Editing a nanobody against a DUF3291 protein

The target is a DUF3291 domain-containing protein from Stappiaceae: MARYHVSVTGLRLKSWFHVVLFWRHAMPSYNQAREAEGNVLTDVLKREGVHHTLTVWESETAMKRFLYRGAHRKAIKTFPRIATGTTWSYGSDEIPSWPEALAQLEKHGRTYTAPG

The starting nanobody, numbered sequentially along its chain, is: QVQLVESGGGVVQTGDSLMLSCTVSGHTFSTDVAGWFRQTPRKQREFVAAITNNGRVTIYGNSVKGRFTVSRDNAKNMVYLRMNSLKPEDTAVYFCAVTVLGIYSARYPDGYNYWGQGTQVTVSS

A model of the two together, with the target as the first chain:
Amino acid sequence: MARYHVSVTGLRLKSWFHVVLFWRHAMPSYNQAREAEGNVLTDVLKREGVHHTLTVWESETAMKRFLYRGAHRKAIKTFPRIATGTTWSYGSDEIPSWPEALAQLEKHGRTYTAPG
Amino acid sequence: QVQLVESGGGVVQTGDSLMLSCTVSGHTFSTDVAGWFRQTPRKQREFVAAITNNGRVTIYGNSVKGRFTVSRDNAKNMVYLRMNSLKPEDTAVYFCAVTVLGIYSARYPDGYNYWGQGTQVTVSS
Repeated sequence: MARYHVSVTGLRLKSWFHVVLFWRHAMPSYNQAREAEGNVLTDVLKREGVHHTLTVWESETAMKRFLYRGAHRKAIKTFPRIATGTTWSYGSDEIPSWPEALAQLEKHGRTYTAPG
Repeated sequence: QVQLVESGGGVVQTGDSLMLSCTVSGHTFSTDVAGWFRQTPRKQREFVAAITNNGRVTIYGNSVKGRFTVSRDNAKNMVYLRMNSLKPEDTAVYFCAVTVLGIYSARYPDGYNYWGQGTQVTVSS
């Protein structure tokens, strides 16, 4: 088993006027992840119009507990309506840098859909 | 409403160690990334170190890596910078700062909303 479970996501807003609604959900979700049990790291990066999120977890189970609760649960219902993008998660023995995480997303990313 | 107060600065000799402390008052410290910066009169503010809110990840500027250690005590609302093997080029005013941004963005001064007043560290040759 890998030491860490990594999740990296990139979302592009469908239109600029979605920015307020995006942040109404994104900011509470970011705070939830940073405070979640088992979270090792939560970081964000905006690059070329894409809102990227990087989270690193002690286990996949810890990440899944975060995904289905609180503000993030509400965000996953809203984001597909206002954004498109990709997501990827993978096991890693080291905490990735942004270039490493973005390379993983570019190579393996799947179309963002609400987790079931 | 967030206030940051640095302490522990002073005059030391090359090769000495020194520990800086930063007391953070305000309700959000335990959720913030904390960073240390330094500045000399003729240079831009230089990134020194940062530590995540949960203390699990630290990053350092290239000029201090291996010599400085950042740590935090969330119960006491404190962030620390232990400086070993001090050199004359480490002479600067040292500032602590906090941000809600992630650790990798914490290398840049523009990402911080709250700053201390600074403490002077002077390293004699």

Every structure and outcome here is a computer prediction, with nothing measured in a lab.

Where does a candidate changing the binder's Val57 to Ala land in predicted binding, relative to the starting parent sequence? On par, so the parent stays. In CDR2, valine rests against the target's Leu41, and alanine still reaches it. Nearby contacts shift, but a smaller nonpolar group seems sufficient.

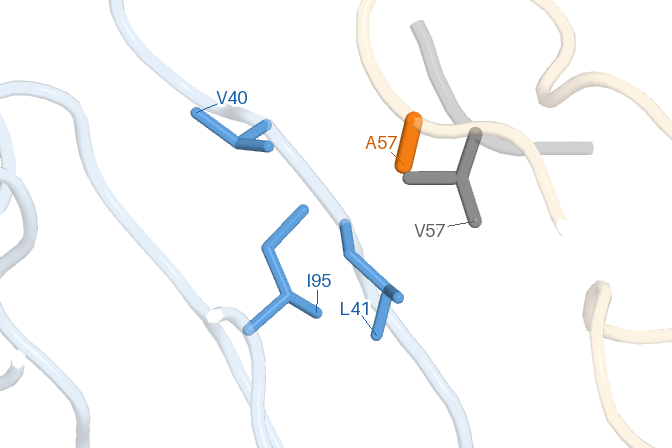
Val57 to Ala near the target's Val40, Leu41 and Ile95, with the old side chain gray, the new one orange and target residues blue. Only one of the repeated predictions is pictured each time, with dashes for its possible hydrogen bonds; the text goes by what most predictions agree on, which may be fewer bonds.

Is Ser105 to Pro, in the binder's CDR3, predicted to help or hinder? It hinders greatly and is dropped. Serine only grazes the target's Asp43 and Val44, yet with proline the model cannot place the binder reliably. Proline's rigid backbone may distort the loop.

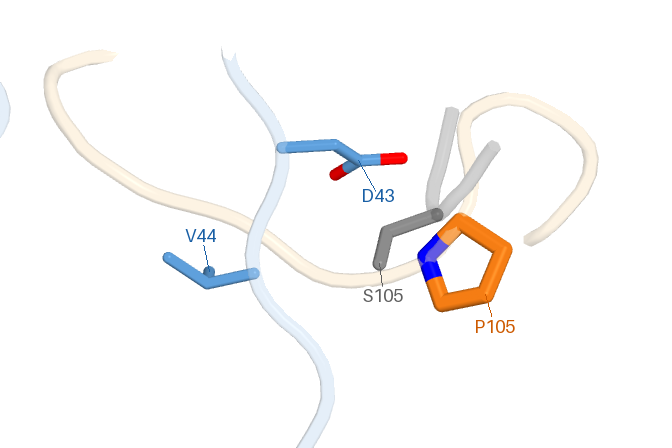
Ser105 to Pro, overlaid on the parent's pose, near the target's Asp43 and Val44.

Is Tyr104 to Lys expected to raise affinity? No, a large decrease is expected, and the edit is discarded. This CDR3 tyrosine lies against the target's Asp43 and Trp98, and hydrogen-bonds to Asp43 through its own backbone and to the backbone of Pro96. Lysine gives no dependable complex, suggesting that a positive charge near Asp43 cannot replace the ring.

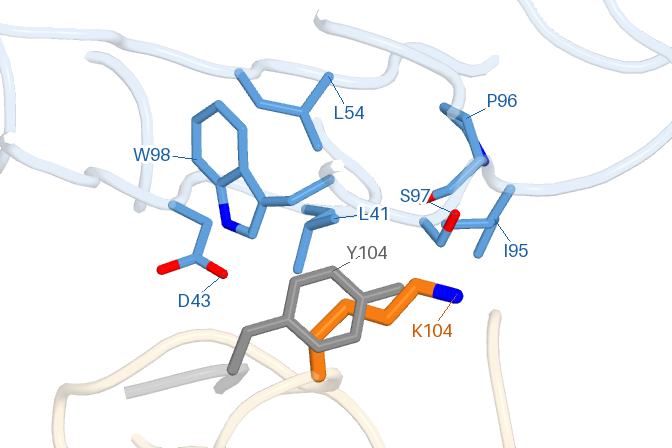
Tyr104 to Lys near the target's Asp43, Pro96 and Trp98.

Does the binder's Tyr104 to Phe count as a predicted gain, a loss or neutral? Neutral, so tyrosine stays. Phenylalanine loses the bond to the target's Pro96, keeps the Asp43 and Trp98 contacts, and adds Leu41. In this parent sequence, the ring appears to be enough.

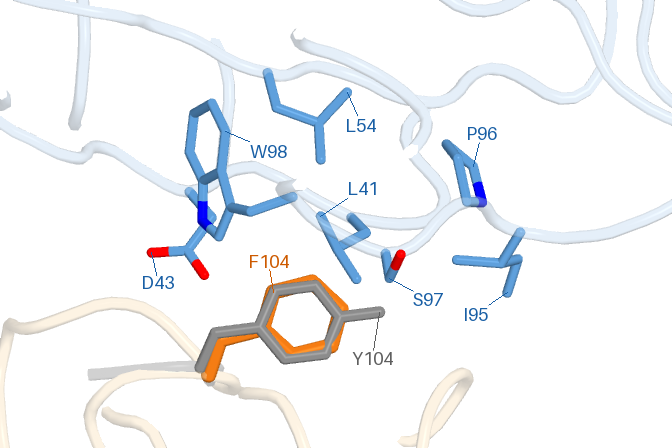
Tyr104 to Phe near the target's Leu41, Asp43, Pro96 and Trp98.

Does Asn54 to Tyr, in CDR2, favor or disfavor modelled binding? It strongly disfavors it and is set aside. Asparagine hydrogen-bonds to the target's backbone at Asn39 and Val40, whereas tyrosine leaves the binder's placement uncertain. A bulky ring probably cannot reproduce the small amide's close fit.

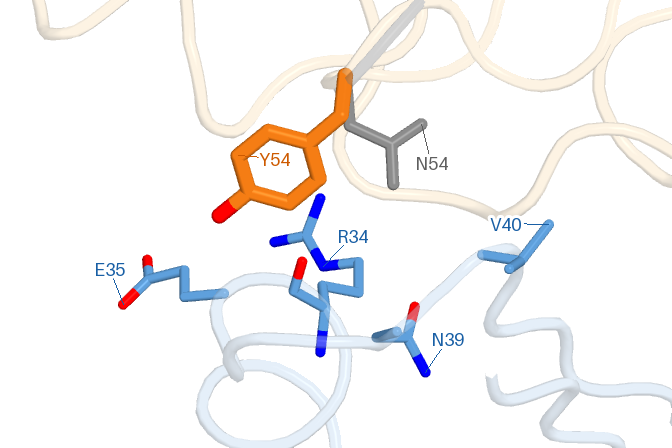
Asn54 to Tyr, overlaid on the parent's pose, near the target's Asn39 and Val40.

Where does the binder's Ser105 to Leu fall in predicted binding? Level with the parent sequence, which stands. Serine's light touch on the target's Asp43 and Val44 gives way to no consistent contact, while neighboring CDR3 contacts rearrange. That leucine is tolerated suggests proline's problem lies in the backbone.

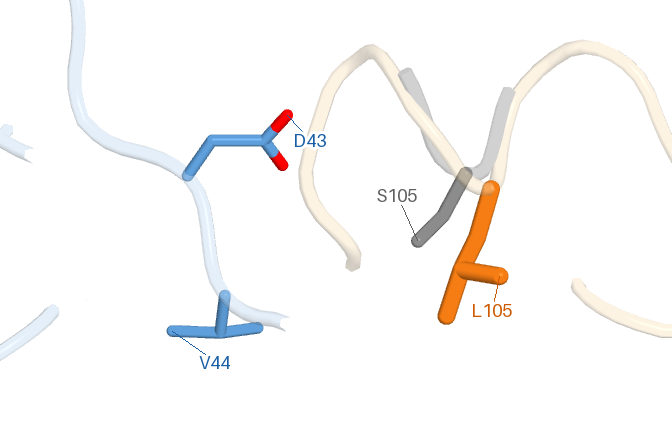
Ser105 to Leu near the target's Asp43 and Val44.

What is the computed verdict on Arg56 to Tyr, in CDR2? A major hindrance, so arginine stays. It leans on the target's Val40 and forms a salt bridge with Glu58. Tyrosine yields no trustworthy binding arrangement, plausibly because it lacks the charge to pair with glutamate.

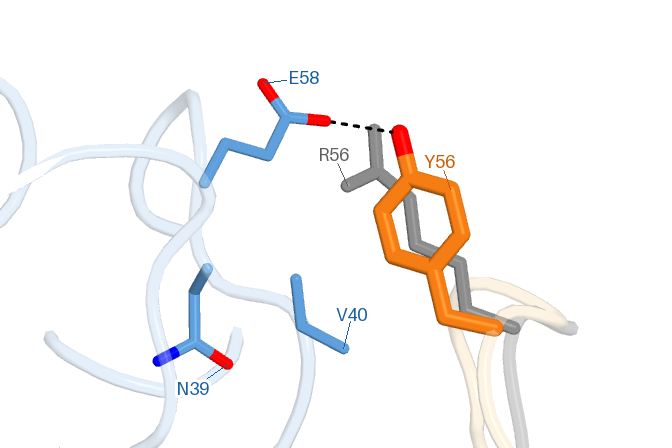
Arg56 to Tyr near the target's Asn39, Val40 and Glu58.

Should we expect Ile103 to Leu, in CDR3, to increase affinity? Yes, an increase is expected, and this candidate becomes the parent sequence. Both residues contact the target's Leu41, but leucine adds a backbone hydrogen bond to Asp43. Moving the branch away from the backbone may help the loop settle against this strand. Meanwhile the binder's Tyr104 picks up the target's Leu45, giving up its packing against Asp43 and its bond to Pro96, and the binder's Asn53 loses its bond to the target's Arg34.

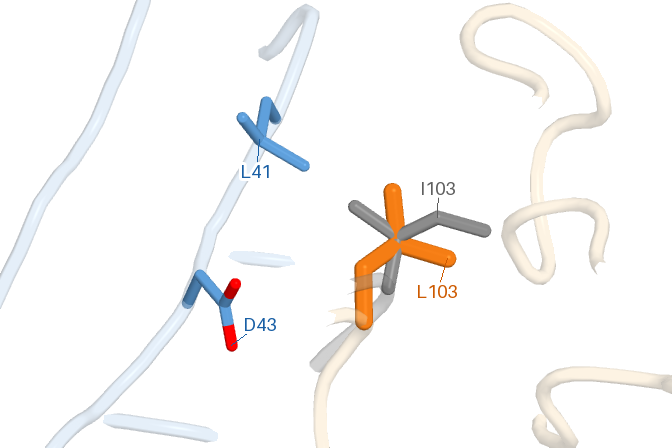
Ile103 to Leu near the target's Leu41 and Asp43.

Is Leu101 to Asp, in CDR3, a gain, a loss or neutral in the predictions? A large loss, and it is not kept. Leucine only brushes the target's Tyr30, but aspartate leaves no reliable complex. That slight contact explains little, though burying a charge near the target's Met27 and Tyr30 could be costly.

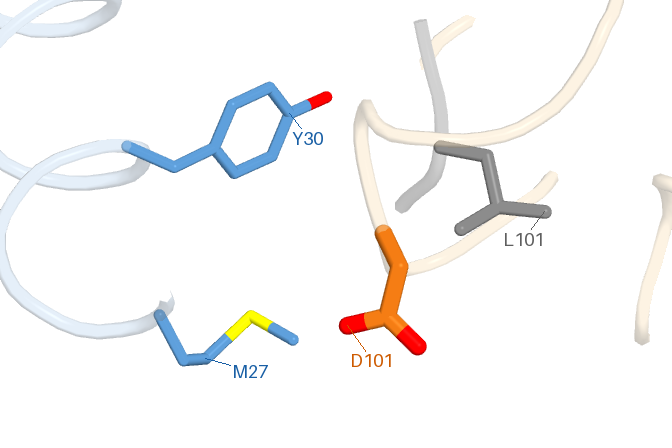
Leu101 to Asp, overlaid on the parent's pose, near the target's Met27 and Tyr30.

Is the binder's Tyr104 to Leu predicted to favor binding? It disfavors it heavily and is dropped. Tyrosine now sits against the target's Leu45 and Trp98, keeping its backbone bond to Asp43. With leucine the docking becomes uncertain, so nonpolar character alone seems a poor substitute for a flat ring.

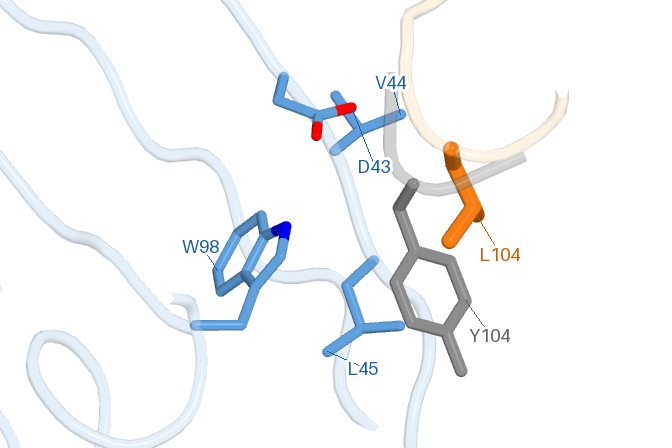
Tyr104 to Leu near the target's Asp43, Leu45 and Trp98.

Where does the binder's Arg56 to Ala land in modelled binding? Far below the parent sequence, which is retained. Alanine removes the side chain that contacts the target's Val40 and pairs with Glu58, and no convincing complex emerges. With small and large replacements both failing, the long, positive side chain itself probably matters.

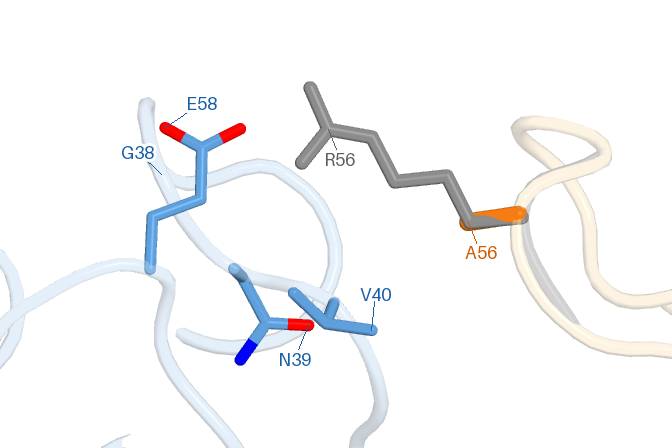
Arg56 to Ala, overlaid on the parent's pose, near the target's Val40 and Glu58.

With Leu103 in the binder, does Tyr104 to Phe help or hinder predicted binding? Neither, really, and tyrosine remains. Both rings meet the target's Leu45 and Trp98, and the backbone bond to Asp43 persists. The hydroxyl appears to add little in this setting.

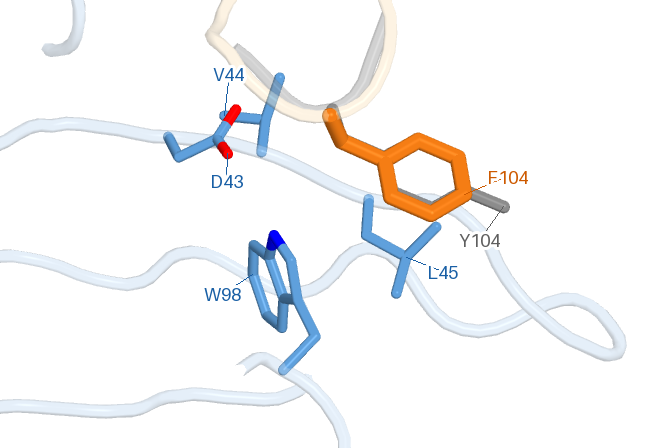
Tyr104 to Phe near the target's Asp43, Leu45 and Trp98.

Are Thr52 to Asn in CDR2 and Ser105 to Ala in CDR3, together, expected to raise affinity? Yes, and both enter the parent sequence. Threonine hardly reaches the target's Leu41, whereas asparagine hydrogen-bonds to the backbone of Val40. Binder position 105 has no lasting contact before or after. The binder's Asn53 also regains its bond to the target's Arg34, and the binder's Arg56 nestles against the target's Glu58. The new amide bond is a plausible contributor, but neither edit is tested alone, so the credit cannot be assigned.

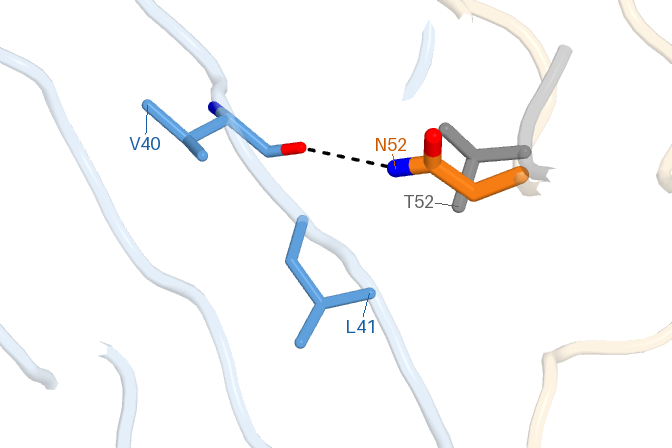
Thr52 to Asn near the target's Val40 and Leu41.

In this parent sequence, how should we label Tyr104 to Phe: predicted gain, loss or neutral? A large loss, so tyrosine stays. It still contacts the target's Asp43, Leu45 and Trp98, yet phenylalanine now gives no dependable placement. The contacts do not explain the reversal, which warns that an edit tolerated in one sequence may fail in a close relative.

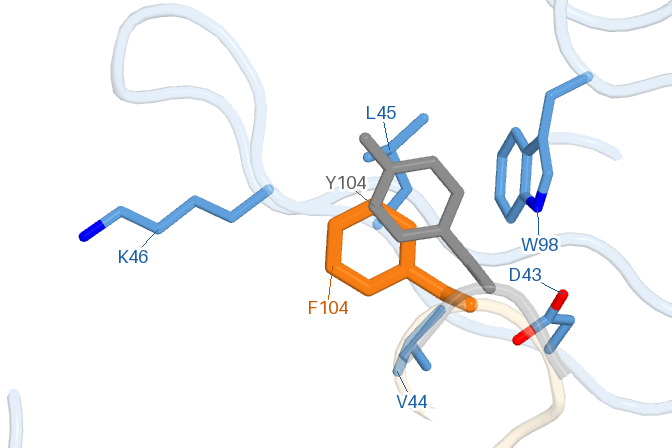
Tyr104 to Phe, overlaid on the parent's pose, near the target's Asp43, Leu45 and Trp98.

Does Thr31 to Ser, in CDR1, favor or disfavor computed binding? Neither, it seems, and threonine is kept. Serine preserves the backbone hydrogen bond to the target's Arg34 but loses contact with Glu35, so threonine's extra methyl probably contributes little.

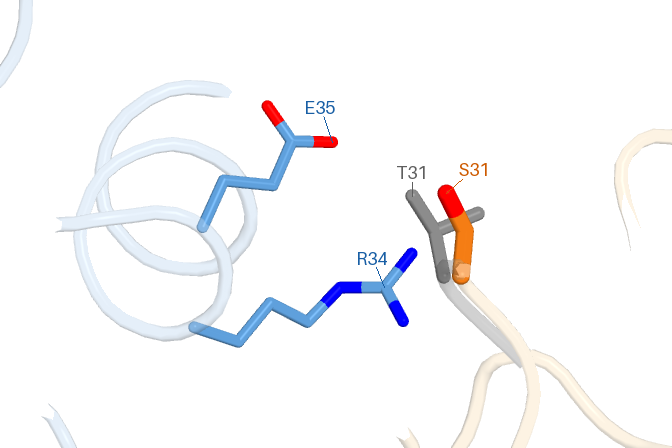
Thr31 to Ser near the target's Arg34 and Glu35.

Where does the binder's Leu103 to Phe land in predicted binding? Above the parent sequence, which it replaces. Phenylalanine keeps the contact with the target's Leu41 and the backbone bond to Asp43, and now also lies against Asp43. The broader ring may cover this strand better. Nearby, the binder's Leu101 trades a backbone bond to the target's Tyr30 for side-chain contact with Tyr30 and Val44, while the binder's Tyr104 leaves the target's Leu45 and recovers its bond to Pro96.

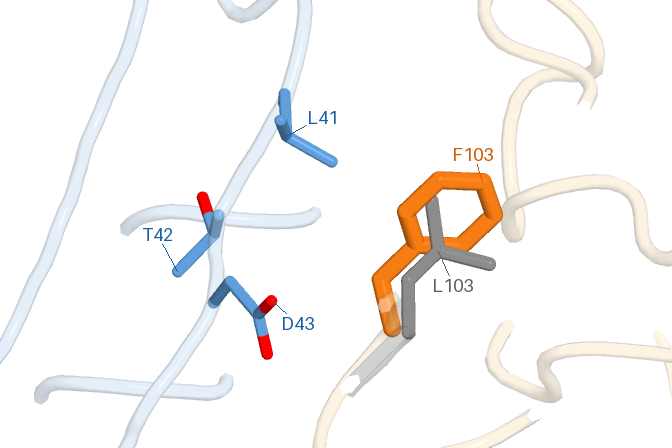
Leu103 to Phe near the target's Leu41, Thr42 and Asp43.

Is the binder's Val57 to Met a predicted help or a hindrance? A severe hindrance, and it is discarded. Valine now touches the target's Val40, Leu41 and Ile95, while methionine misses Val40. The binder's Arg56 also loses its packing against the target's Glu58, and the binder's Leu101 loses its packing against the target's Tyr30 and Val44. Since alanine was tolerated earlier, methionine may be too long, nudging the binder out of position.

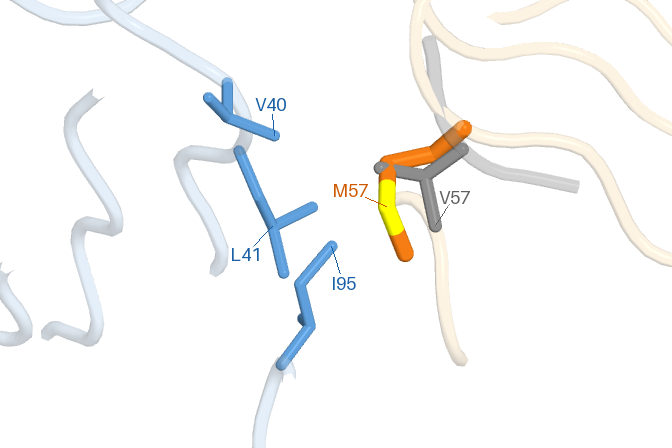
Val57 to Met near the target's Val40, Leu41 and Ile95.

The best design overall carries Asn52, Phe103 and Ala105. It is predicted to bind far better than the start, with a confidently modelled interface.

Its sequence is: QVQLVESGGGVVQTGDSLMLSCTVSGHTFSTDVAGWFRQTPRKQREFVAAINNNGRVTIYGNSVKGRFTVSRDNAKNMVYLRMNSLKPEDTAVYFCAVTVLGFYAARYPDGYNYWGQGTQVTVSS

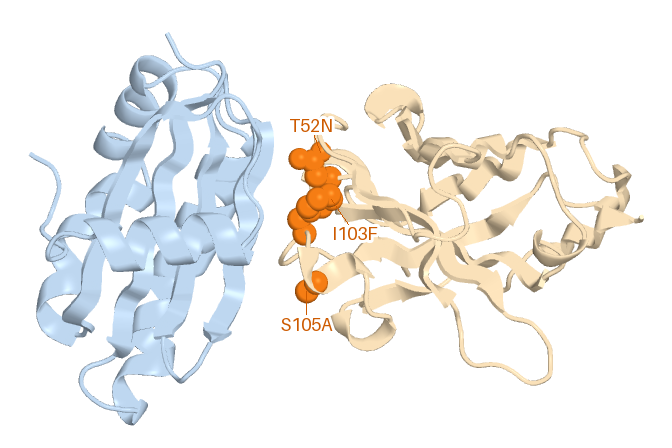
The final complex, with the target pale blue, the binder pale orange and side chains differing from the start as orange spheres.

So what does this target want? The predictions favor a binder that grips its strand from Val40 to Val44 with both CDR2 and CDR3. In CDR2, they favor amides at 52 and 54 that bond to the target's backbone, though Asn52 was tested only alongside Ala105. They also favor Arg56 opposite the target's Glu58, and a compact nonpolar residue at 57 against the target's Leu41.

In CDR3, they favor nonpolar Leu101 against the target's Met27, Tyr30 and Val44, Phe103 over the target's Leu41 and Asp43, and Tyr104 beside the target's Pro96 and Trp98. Hydrogen bonds from the binder's Thr31, Asn53 and Gly102 secure the target's helix at Arg34 and Tyr30.

In the binder, the predictions argue against a bulky ring at 54, losing Arg56, a long side chain at 57, a negative charge at 101, proline at 105 and replacing Tyr104, where even phenylalanine is unreliable.